An arginine stands on a strand of the single-stranded DNA-binding protein (SSB domain) of Rickettsia prowazekii, close to a glutamate, so an approaching antibody meets opposite charges side by side.

Target: LNKVILIGNVGRDPEIRTTGEGKKIINLSLATTETWKDRITSERKERTEWHRVVIFSEGLVSIVERYVTKGSKLYIEGSLQTRKWNDNSGQEKYTTEVVLQNFNSQL

Starting antibody Fv: VH: QVQLQESGPGLVKPSQTLSLTCSFSGFSLSSSKDRLGWIRQPSGKGLEWLAYIDYDGVTYYNPSLKSRLTISKDTSKNQVSLKITSVTAADTAVYFCARYRNFYVAYWGQGTLVTVSS VL: DIQMTQSTSSLSASVGDRVTITCRASQRISDYLAWYQQKPGKAVKLLIYYADELQSGVPSRFSGSGSGTDYTLTISSLQQEDFATYFCQQFYKSPLTFGQGTKLEIK

Backbone model:
């Protein structure tokens, strides 16, 4: 099983690119924030994690392109995918992304 | 307010290079949803998309003309430019600067006529 | 490439008439359609995007409809200033393509 579920806010307007074949793909950055109360001070604490979300599905691209902007709150379902690439110096690099399978806005 | 102003040579001889410049104001290319580009309209004919450039400089061209087109931008001058090499009479048209939202054109310039003639 | 066809090149109407202009795509474009108005001596103006969304500042007498391959622009009560040429454009897939235009003339 390869399933990721995230609820968070979009960090900047989605990045929409065109492939060599003319199809659209989307990259977006999703922030998830955990809050808790400090046991000693009773102060609220926060930790934010950033996730790369990629969108290949034509139906999902259509909806995200039209309705999703910076600050949008999303529920997403997807799968982890790690891709390998080489930087300018030829060094191998790895990027882990959530490949979007489903989403809902404004839970 | 968003303003787009085309500047071009008016008349170009066949086989020469056509150079167009669009000066823009009232916005910046800071959003991933914004693009600048060029669309042309030959006399009495429909509109033809030529090229656009993304906010971060990636360029896209109409495949039917790709070998002859170069789009570029100069953010320090608020300009986007188009060059078309080896022009013929078929390149006679009104040329529009365009600002896209996503992939539709939110704002158009007034257009500048370019005639290719001996 | 996706061909956009406006089957009517010229259309005559009177002030107050309800007018429809049609646009057909050679393949499904999933509501990635815009409508533009062109008048001599004026900049081209966006009217409708995503098939049915009205651009800010465009009068409410303009509306868009359709799905799949068949789309329409409607002017519910024609005004003197609406005599112009109207173009559709698909933005589903690169290259971006336009209809040939429909000229709306005063009867």
């Amino acid at each position: 099983l390869n399933k990721v579920i995230l609820i968070g806010n979009v960090g900047r307007d989605p990045e929409i690119r065109t492939t060599g074949e003319g199809k659209k793909i989307i990259n977006l950055s999703l922030a998830t924030t955990e809050t808790w109360k400090d046991r000693i001070t009773s102060e609220r604490k926060e930790r934010t994690e950033w996730h790369r979300v990629v969108i290949f599905s034509e139906g999902l691209v259509s909806i995200v392109e039209r309705y999703v902007t910076k600050g949008s709150k999303l529920y997403i379902e997807g799968s982890l995918q790690t891709r390998k690439w080489n930087d300018n110096s030829g060094q191998e690099k790895y990027t882990t992304e959530v490949v979007l399978q489903n989403f809902n806005s404004q839970l | 307010q968003v303003q787009l102003q085309e500047s071009g040579p008016g008349l170009v001889k066949p086989s020469q290079t056509l150079s167009l410049t669009c000066s823009f104001s009232g916005f910046s290319l800071s959003s991933s949803k914004d693009r600048l580009g060029w669309i042309r309209q030959p006399s009495g004919k429909g509109l033809e998309w030529l090229a656009y450039i993304d906010y971060d400089g990636v360029t896209y061209y109409n495949p039917s003309l790709k070998s002859r087109l170069t789009i570029s931008k100069d953010t320090s001058k608020n300009q986007v430019s188009l060059k078309i090499t080896s022009v013929t009479a078929a390149d006679t048209a009104v040329y529009f600067c365009a600002r896209y939202r996503n992939f539709y054109v939110a704002y158009w310039g007034q257009g500048t006529l370019v005639t290719v003639s001996s | 490439d996706i061909q956009m066809t406006q089957s009517t090149s010229s259309l005559s109407a009177s002030v107050g008439d309800r007018v429809t202009i049609t646009c057909r795509a050679s393949q499904r474009i999933s509501d990635y359609l815009a409508w533009y108005q062109q008048k001599p001596g004026k900049a081209v103006k966006l009217l409708i995007y995503y098939a049915d969304e009205l651009q800010s500042g465009v009068p409410s007498r303009f509306s868009g409809s359709g799905s799949g391959t068949d789309y329409t622009l409607t002017i519910s009560s024609l005004q003197q200033e609406d005599f112009a040429t109207y173009f559709c454009q698909q933005f589903y897939k690169s290259p971006l393509t336009f209809g040939q235009g429909t000229k709306l003339e005063i009867k």

That arginine is Arg17. Target residues carry no prefix, while H: and L: mark the binder's heavy and light chains, each numbered sequentially. All structures and binding outcomes here are computed, not measured. Each candidate modifies the incumbent, the best design so far, and its replacements carry forward only if it ranks higher.

## Candidate 1

Q: What is the predicted binding consequence of aspartate in place of L:Tyr50 and asparagine in place of L:Glu53?

A: A steep decline. In the incumbent, the tyrosine hydrogen-bonds to Glu65 and rests against it and Arg66, while the glutamate forms a salt bridge with Arg66. The candidate cannot be placed reliably, perhaps because it sheds these contacts and brings an acid toward Glu65.

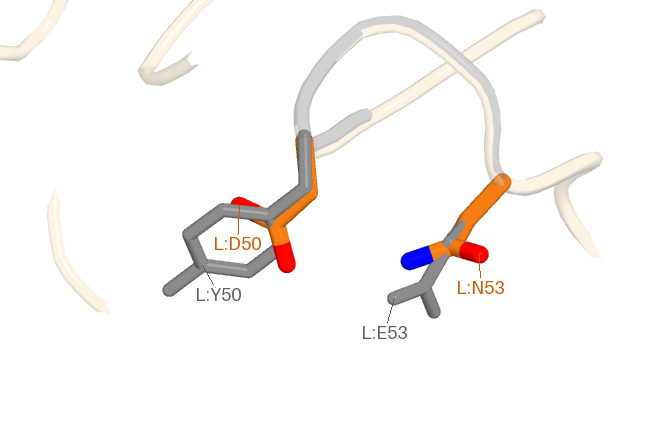
Aspartate in place of L:Tyr50 and asparagine in place of L:Glu53, with the old binder overlaid on the new pose: old side chains gray, new orange, and no target residue (otherwise blue) within range. In every panel, a dashed line is a polar contact in that particular model; the discussion ignores those that don't recur across predictions.

## Candidate 2

Q: How does aspartate in place of H:Val58 affect modelled binding strength?

A: It is essentially unaffected. Valine only grazes Arg17, and aspartate finds no lasting partner. The bridges from H:Asp54 and H:Asp56 to Arg17 disappear, so the contacts do not explain the tie.

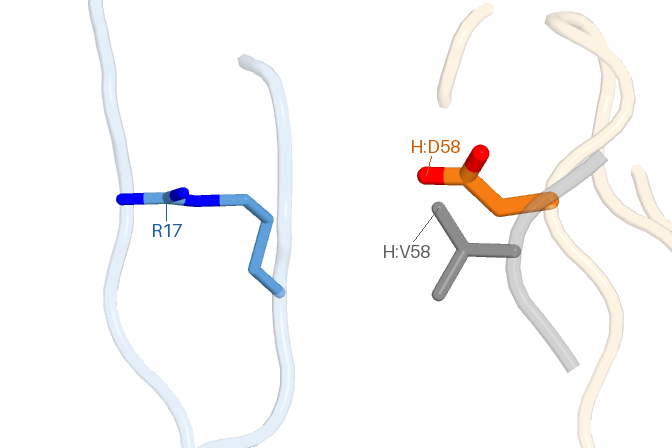
Aspartate in place of H:Val58, with Arg17.

## Candidate 3

Q: Would you expect a better or worse binder with glutamine in place of L:Lys93?

A: Neither; the prediction stays comparable. Lysine lies against Gly22, whereas glutamine hydrogen-bonds to Lys23, apparently an even trade.

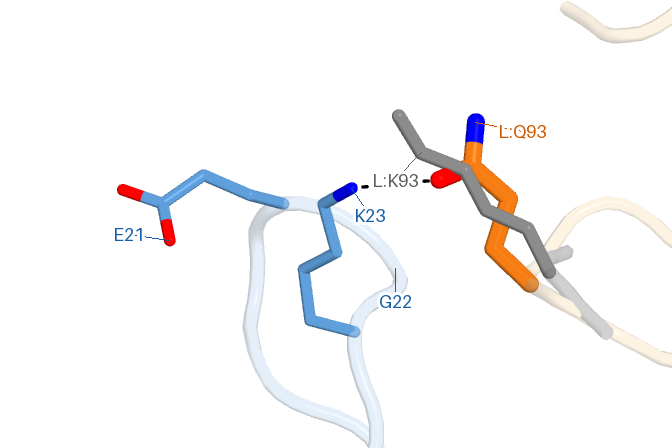
Glutamine in place of L:Lys93, with Glu21, Gly22 and Lys23.

## Candidate 4

Q: What follows for binding from valine in place of L:Glu53 and tyrosine in place of L:Phe91?

A: A large predicted decline. The incumbent's glutamate pairs with Arg66, and its phenylalanine backbone bonds to Lys24. No trustworthy complex emerges afterward; the lost charge, the added hydroxyl or both could be responsible.

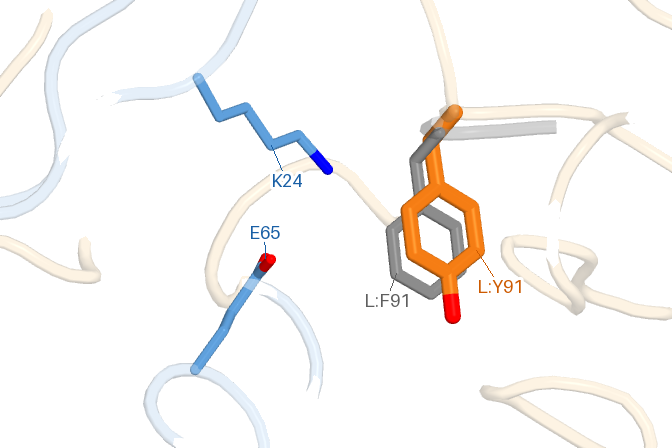
Tyrosine in place of L:Phe91, with Lys24 and Glu65.

## Candidate 5

Q: What impact does aspartate in place of L:Glu53 have?

A: Computed binding strength barely changes. The shorter acid no longer lies along Arg66 but keeps the salt bridge, suggesting that charge matters more than length here.

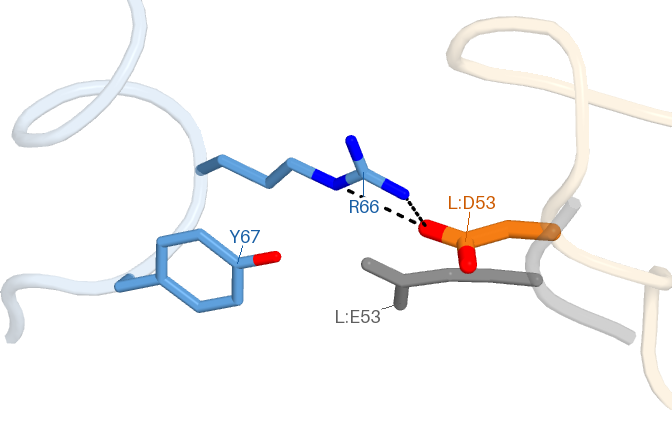
Aspartate in place of L:Glu53, with Arg66 and Tyr67.

## Candidate 6

Q: Does isoleucine in place of H:Val58 make a better or worse binder?

A: A slightly better one in the prediction, and the new incumbent. Isoleucine, like valine, merely brushes Arg17, and L:Asp52 loses its bridge to Arg66. The contacts leave this small gain unexplained.

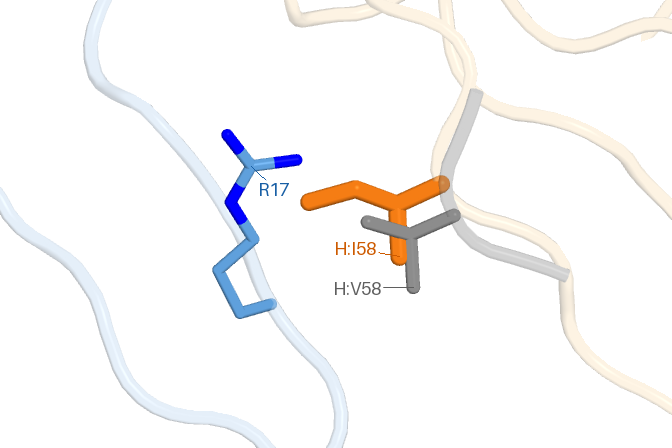
Isoleucine in place of H:Val58, with Arg17.

## Candidate 7

Q: What is predicted for binding with aspartate in place of H:Phe103?

A: Decline. The ring sits against Ile16 and Lys24. Aspartate forms a salt bridge with Lys24 but leaves Ile16, which suggests that nonpolar coverage is worth more here than a charge pair.

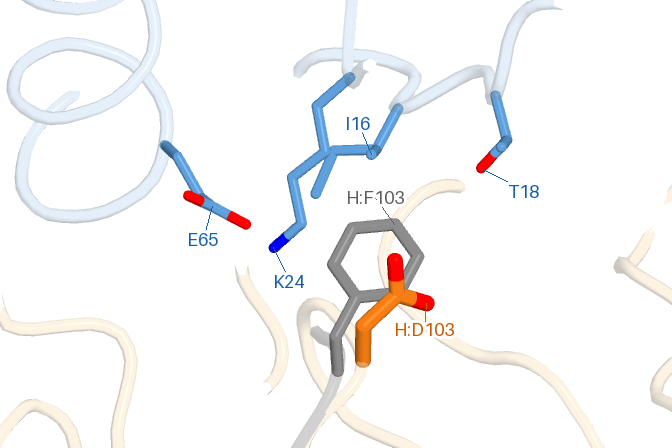
Aspartate in place of H:Phe103, with Ile16, Thr18, Lys24 and Glu65.

## Candidate 8

Q: How does binding respond to glutamine in place of L:Lys93 and tryptophan in place of L:Leu96?

A: Its modelled strength holds about level. Glutamine keeps the Gly22 contact and bonds to the Glu21 backbone. Tryptophan reaches Thr18 and Lys24, where leucine has no stable partner. However, H:Tyr52 and H:Tyr60 lose contacts with Thr18, possibly cancelling the benefit.

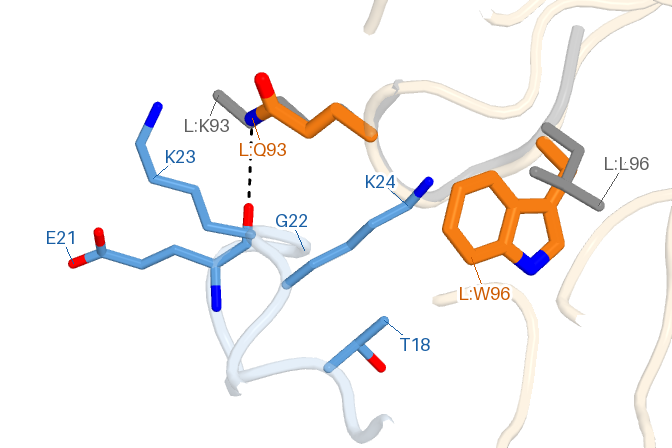
Glutamine in place of L:Lys93 and tryptophan in place of L:Leu96, with Thr18, Glu21, Gly22 and Lys24.

## Candidate 9

Q: Is the binder better or worse with asparagine in place of H:Ser31 and tyrosine in place of L:Glu53?

A: Worse, as predicted. Serine's hydrogen bond to Asp13 fades to a glancing contact, and tyrosine trades the Arg66 salt bridge for a hydrogen bond to Tyr67. Either loss could matter.

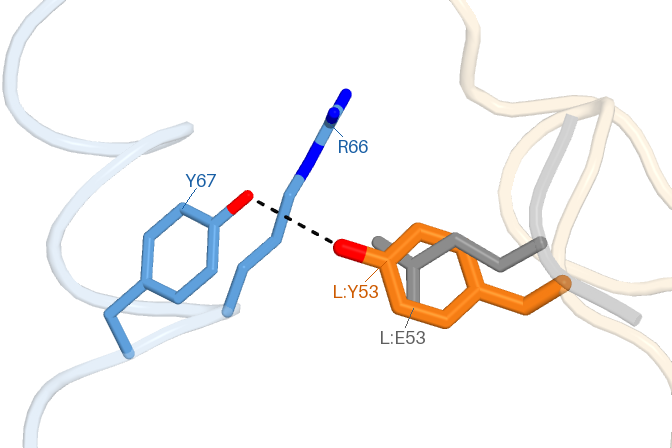
Tyrosine in place of L:Glu53, with Arg66 and Tyr67.

## Candidate 10

Q: Which word describes the computed effect of glutamate in place of both H:Asp54 and L:Tyr92?

A: Improvement. The longer heavy-chain acid keeps the bridge to Arg17. L:Glu92 gives up tyrosine's hydrogen bond and packing with Glu58 and puts a like charge nearby, normally a penalty. Gains elsewhere, including the restored bridge from L:Asp52 to Arg66, may compensate. Neither replacement can be credited alone, and both join the incumbent.

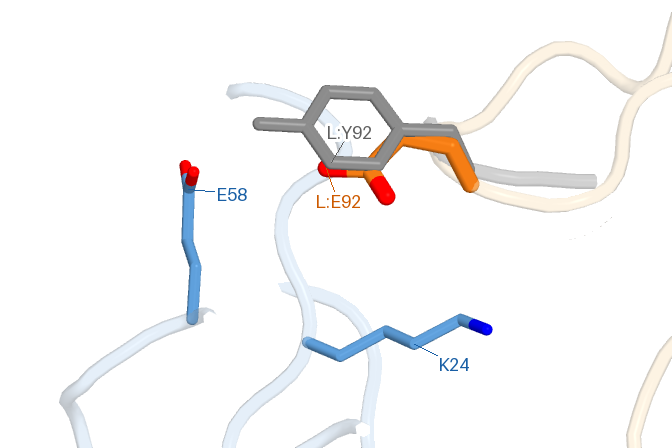
Glutamate in place of L:Tyr92, with Lys24 and Glu58.

## Candidate 11

Q: What do threonine in place of H:Lys33 and serine in place of H:Tyr60 do to binding?

A: Its predicted strength falls sharply. Lysine touches Asp13 and bonds to the Val68 backbone, while tyrosine covers Thr18. The shorter side chains may lack that reach, though the candidate's placement is too uncertain to tell.

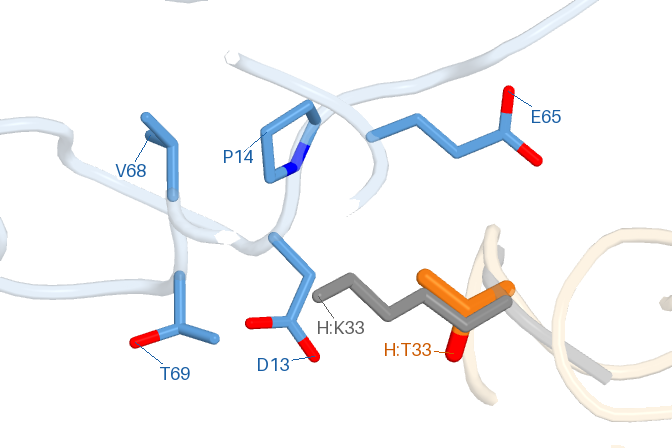
Threonine in place of H:Lys33, with Asp13, Pro14, Glu65 and Val68.

## Candidate 12

Q: Could you judge whether aspartate in place of L:Glu92 and alanine in place of L:Ser94 make a better or worse binder?

A: A worse predicted binder. Aspartate escapes the like charge of Glu58 but only skims Gly22 and Lys24. Alanine loses serine's backbone hydrogen bond and snug fit with Gly22, so a looser hold on that strand is a plausible cause.

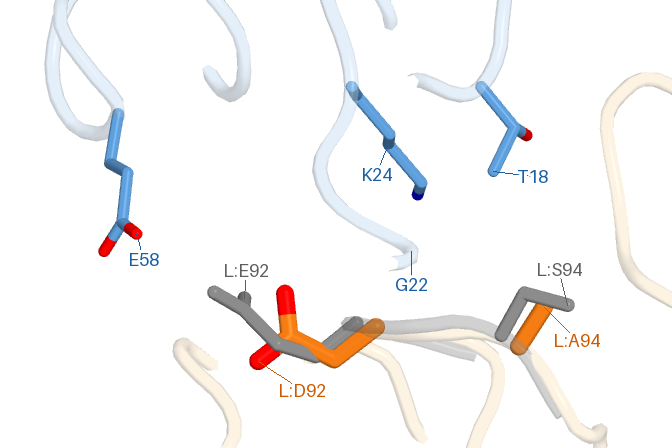
Aspartate in place of L:Glu92 and alanine in place of L:Ser94, with Thr18, Gly22, Lys24 and Glu58.

## Candidate 13

Q: What is the expected binding consequence of alanine in place of L:Ser94 alone?

A: Decline. The backbone bond to Gly22 survives, but the close packing there goes, as does the bridge from L:Asp52 to Arg66. Serine's hydroxyl may help seat the loop in this incumbent.

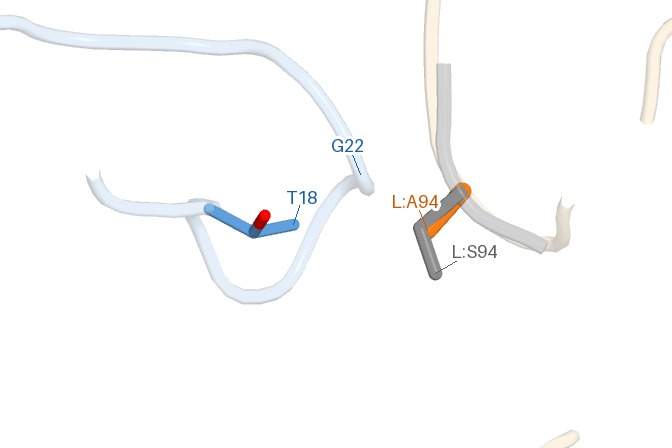
Alanine in place of L:Ser94, with Thr18 and Gly22.

## Candidate 14

Q: What is the impact of phenylalanine in place of H:Asp56 and aspartate in place of L:Glu53?

A: Computed binding strength drops greatly. The original acids pair with Arg17 and Arg66 respectively, and the candidate settles into no dependable arrangement. Because the light-chain replacement is tolerated alone in candidate 5, suspicion falls on the bulky, uncharged ring, although the incumbent has since changed.

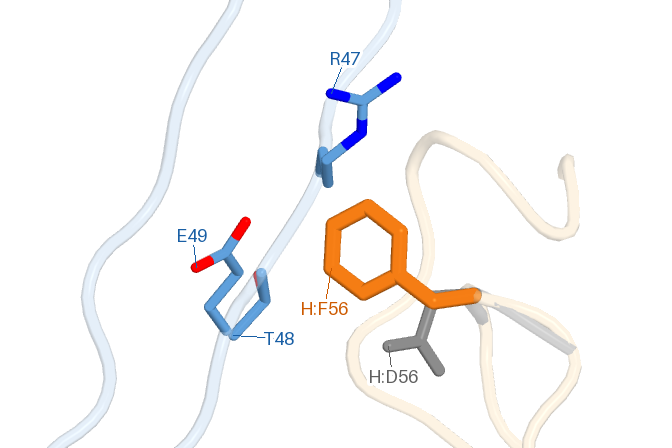
Phenylalanine in place of H:Asp56, with the old binder overlaid on the new pose and Arg47, Thr48 and Glu49 drawn.

## Candidate 15

Q: Do glycine in place of H:Ser32 and glutamine in place of L:Lys93 give a better or worse binder?

A: A better one by prediction, and both carry forward. Serine bonds to the backbones of Asp13 and Pro14; glycine instead bonds backbone to backbone with Ile16, while H:Lys33 settles against Pro14 and Ile16. Glutamine again exchanges Gly22 for Lys23. Since that exchange alone is neutral in candidate 3, glycine is the likelier contributor, perhaps by letting its loop approach the strand.

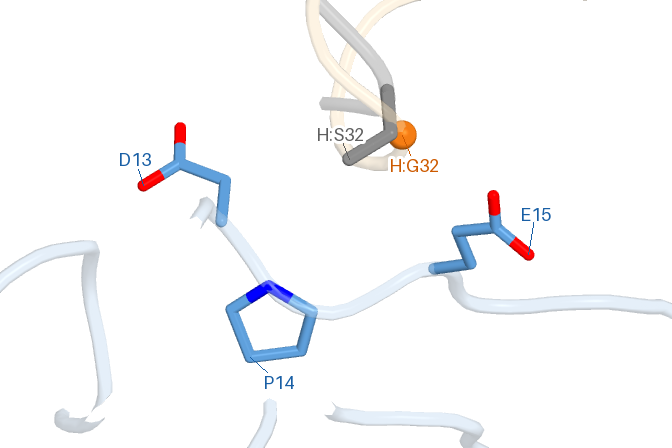
Glycine in place of H:Ser32, with Asp13, Pro14 and Glu15.

## Candidate 16

Q: What binding consequence is modelled for alanine in place of L:Ser94 and tryptophan in place of L:Leu96?

A: Essentially none. This time alanine keeps both the backbone bond and the packing with Gly22, which may explain why it is tolerated. Tryptophan again adds contact with Thr18 and Lys24, while H:Tyr52 and H:Tyr60 lose hydrogen bonds to Thr18.

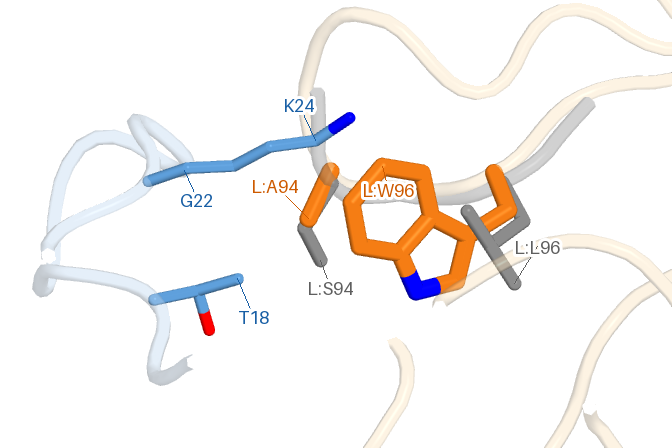
Alanine in place of L:Ser94 and tryptophan in place of L:Leu96, with Thr18, Gly22 and Lys24.

## Candidate 17

Q: How do aspartate in place of L:Glu53 and lysine in place of L:Glu92 affect binding?

A: Predicted strength decreases. Aspartate preserves the Arg66 bridge. In this incumbent, L:Glu92 pairs with Lys23 while lying near Glu58; lysine reverses that, pairing with Glu58 beside the positive Lys23. Lys23 may be the more useful partner, though the charge reversal is not tested alone.

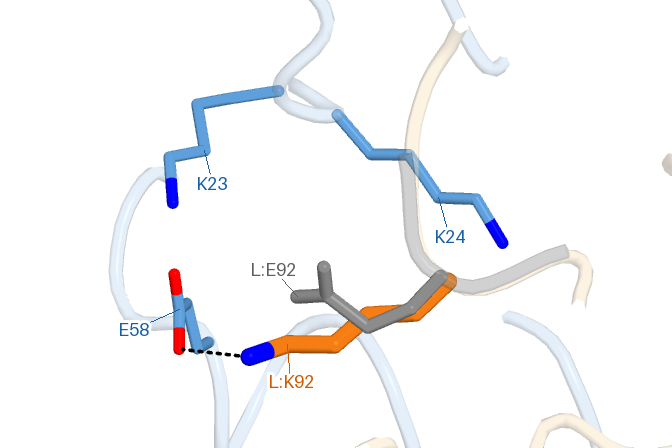
Lysine in place of L:Glu92, with Lys23, Lys24 and Glu58.

## What the predictions favor

Candidate 15 ranks highest, far above the start, with a moderately confident predicted interface. It carries H:Gly32, H:Glu54, H:Ile58, L:Glu92 and L:Gln93.

Its sequence: VH: QVQLQESGPGLVKPSQTLSLTCSFSGFSLSSGKDRLGWIRQPSGKGLEWLAYIEYDGITYYNPSLKSRLTISKDTSKNQVSLKITSVTAADTAVYFCARYRNFYVAYWGQGTLVTVSS VL: DIQMTQSTSSLSASVGDRVTITCRASQRISDYLAWYQQKPGKAVKLLIYYADELQSGVPSRFSGSGSGTDYTLTISSLQQEDFATYFCQQFEQSPLTFGQGTKLEIK

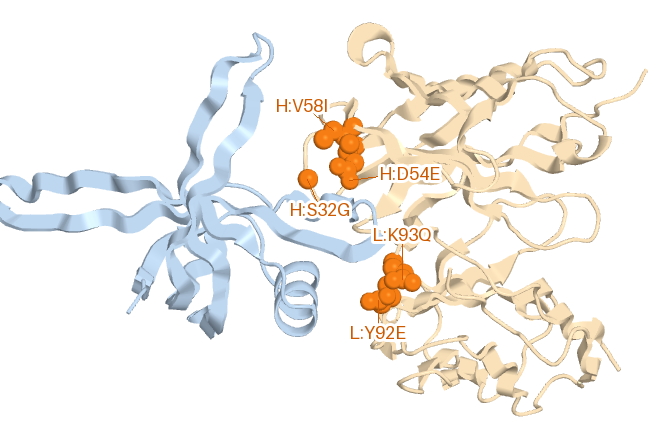
The final complex, target pale blue and binder pale orange, with side chains that differ from the start as orange spheres.

Along the Arg17 strand, the predictions favor acids at H:54 and H:56 for the arginine, phenylalanine at H:103 against Ile16 and Lys24, and probably glycine at H:32 for a backbone bond to Ile16. They also support keeping long H:Lys33 and aromatic H:Tyr60, although these are tested only together.

On the helix, they favor tyrosine at L:50 against Glu65 and an acid of either length at L:53 for Arg66. Near Gly22 and Lys23, the best design uses glutamate at L:92, glutamine at L:93 and serine at L:94, where alanine is less dependable.

They argue against removing the acids that face either arginine, or trading interface aromatics for small polar side chains. Even a new salt bridge can accompany weaker predicted binding, so weigh every added contact against those it displaces.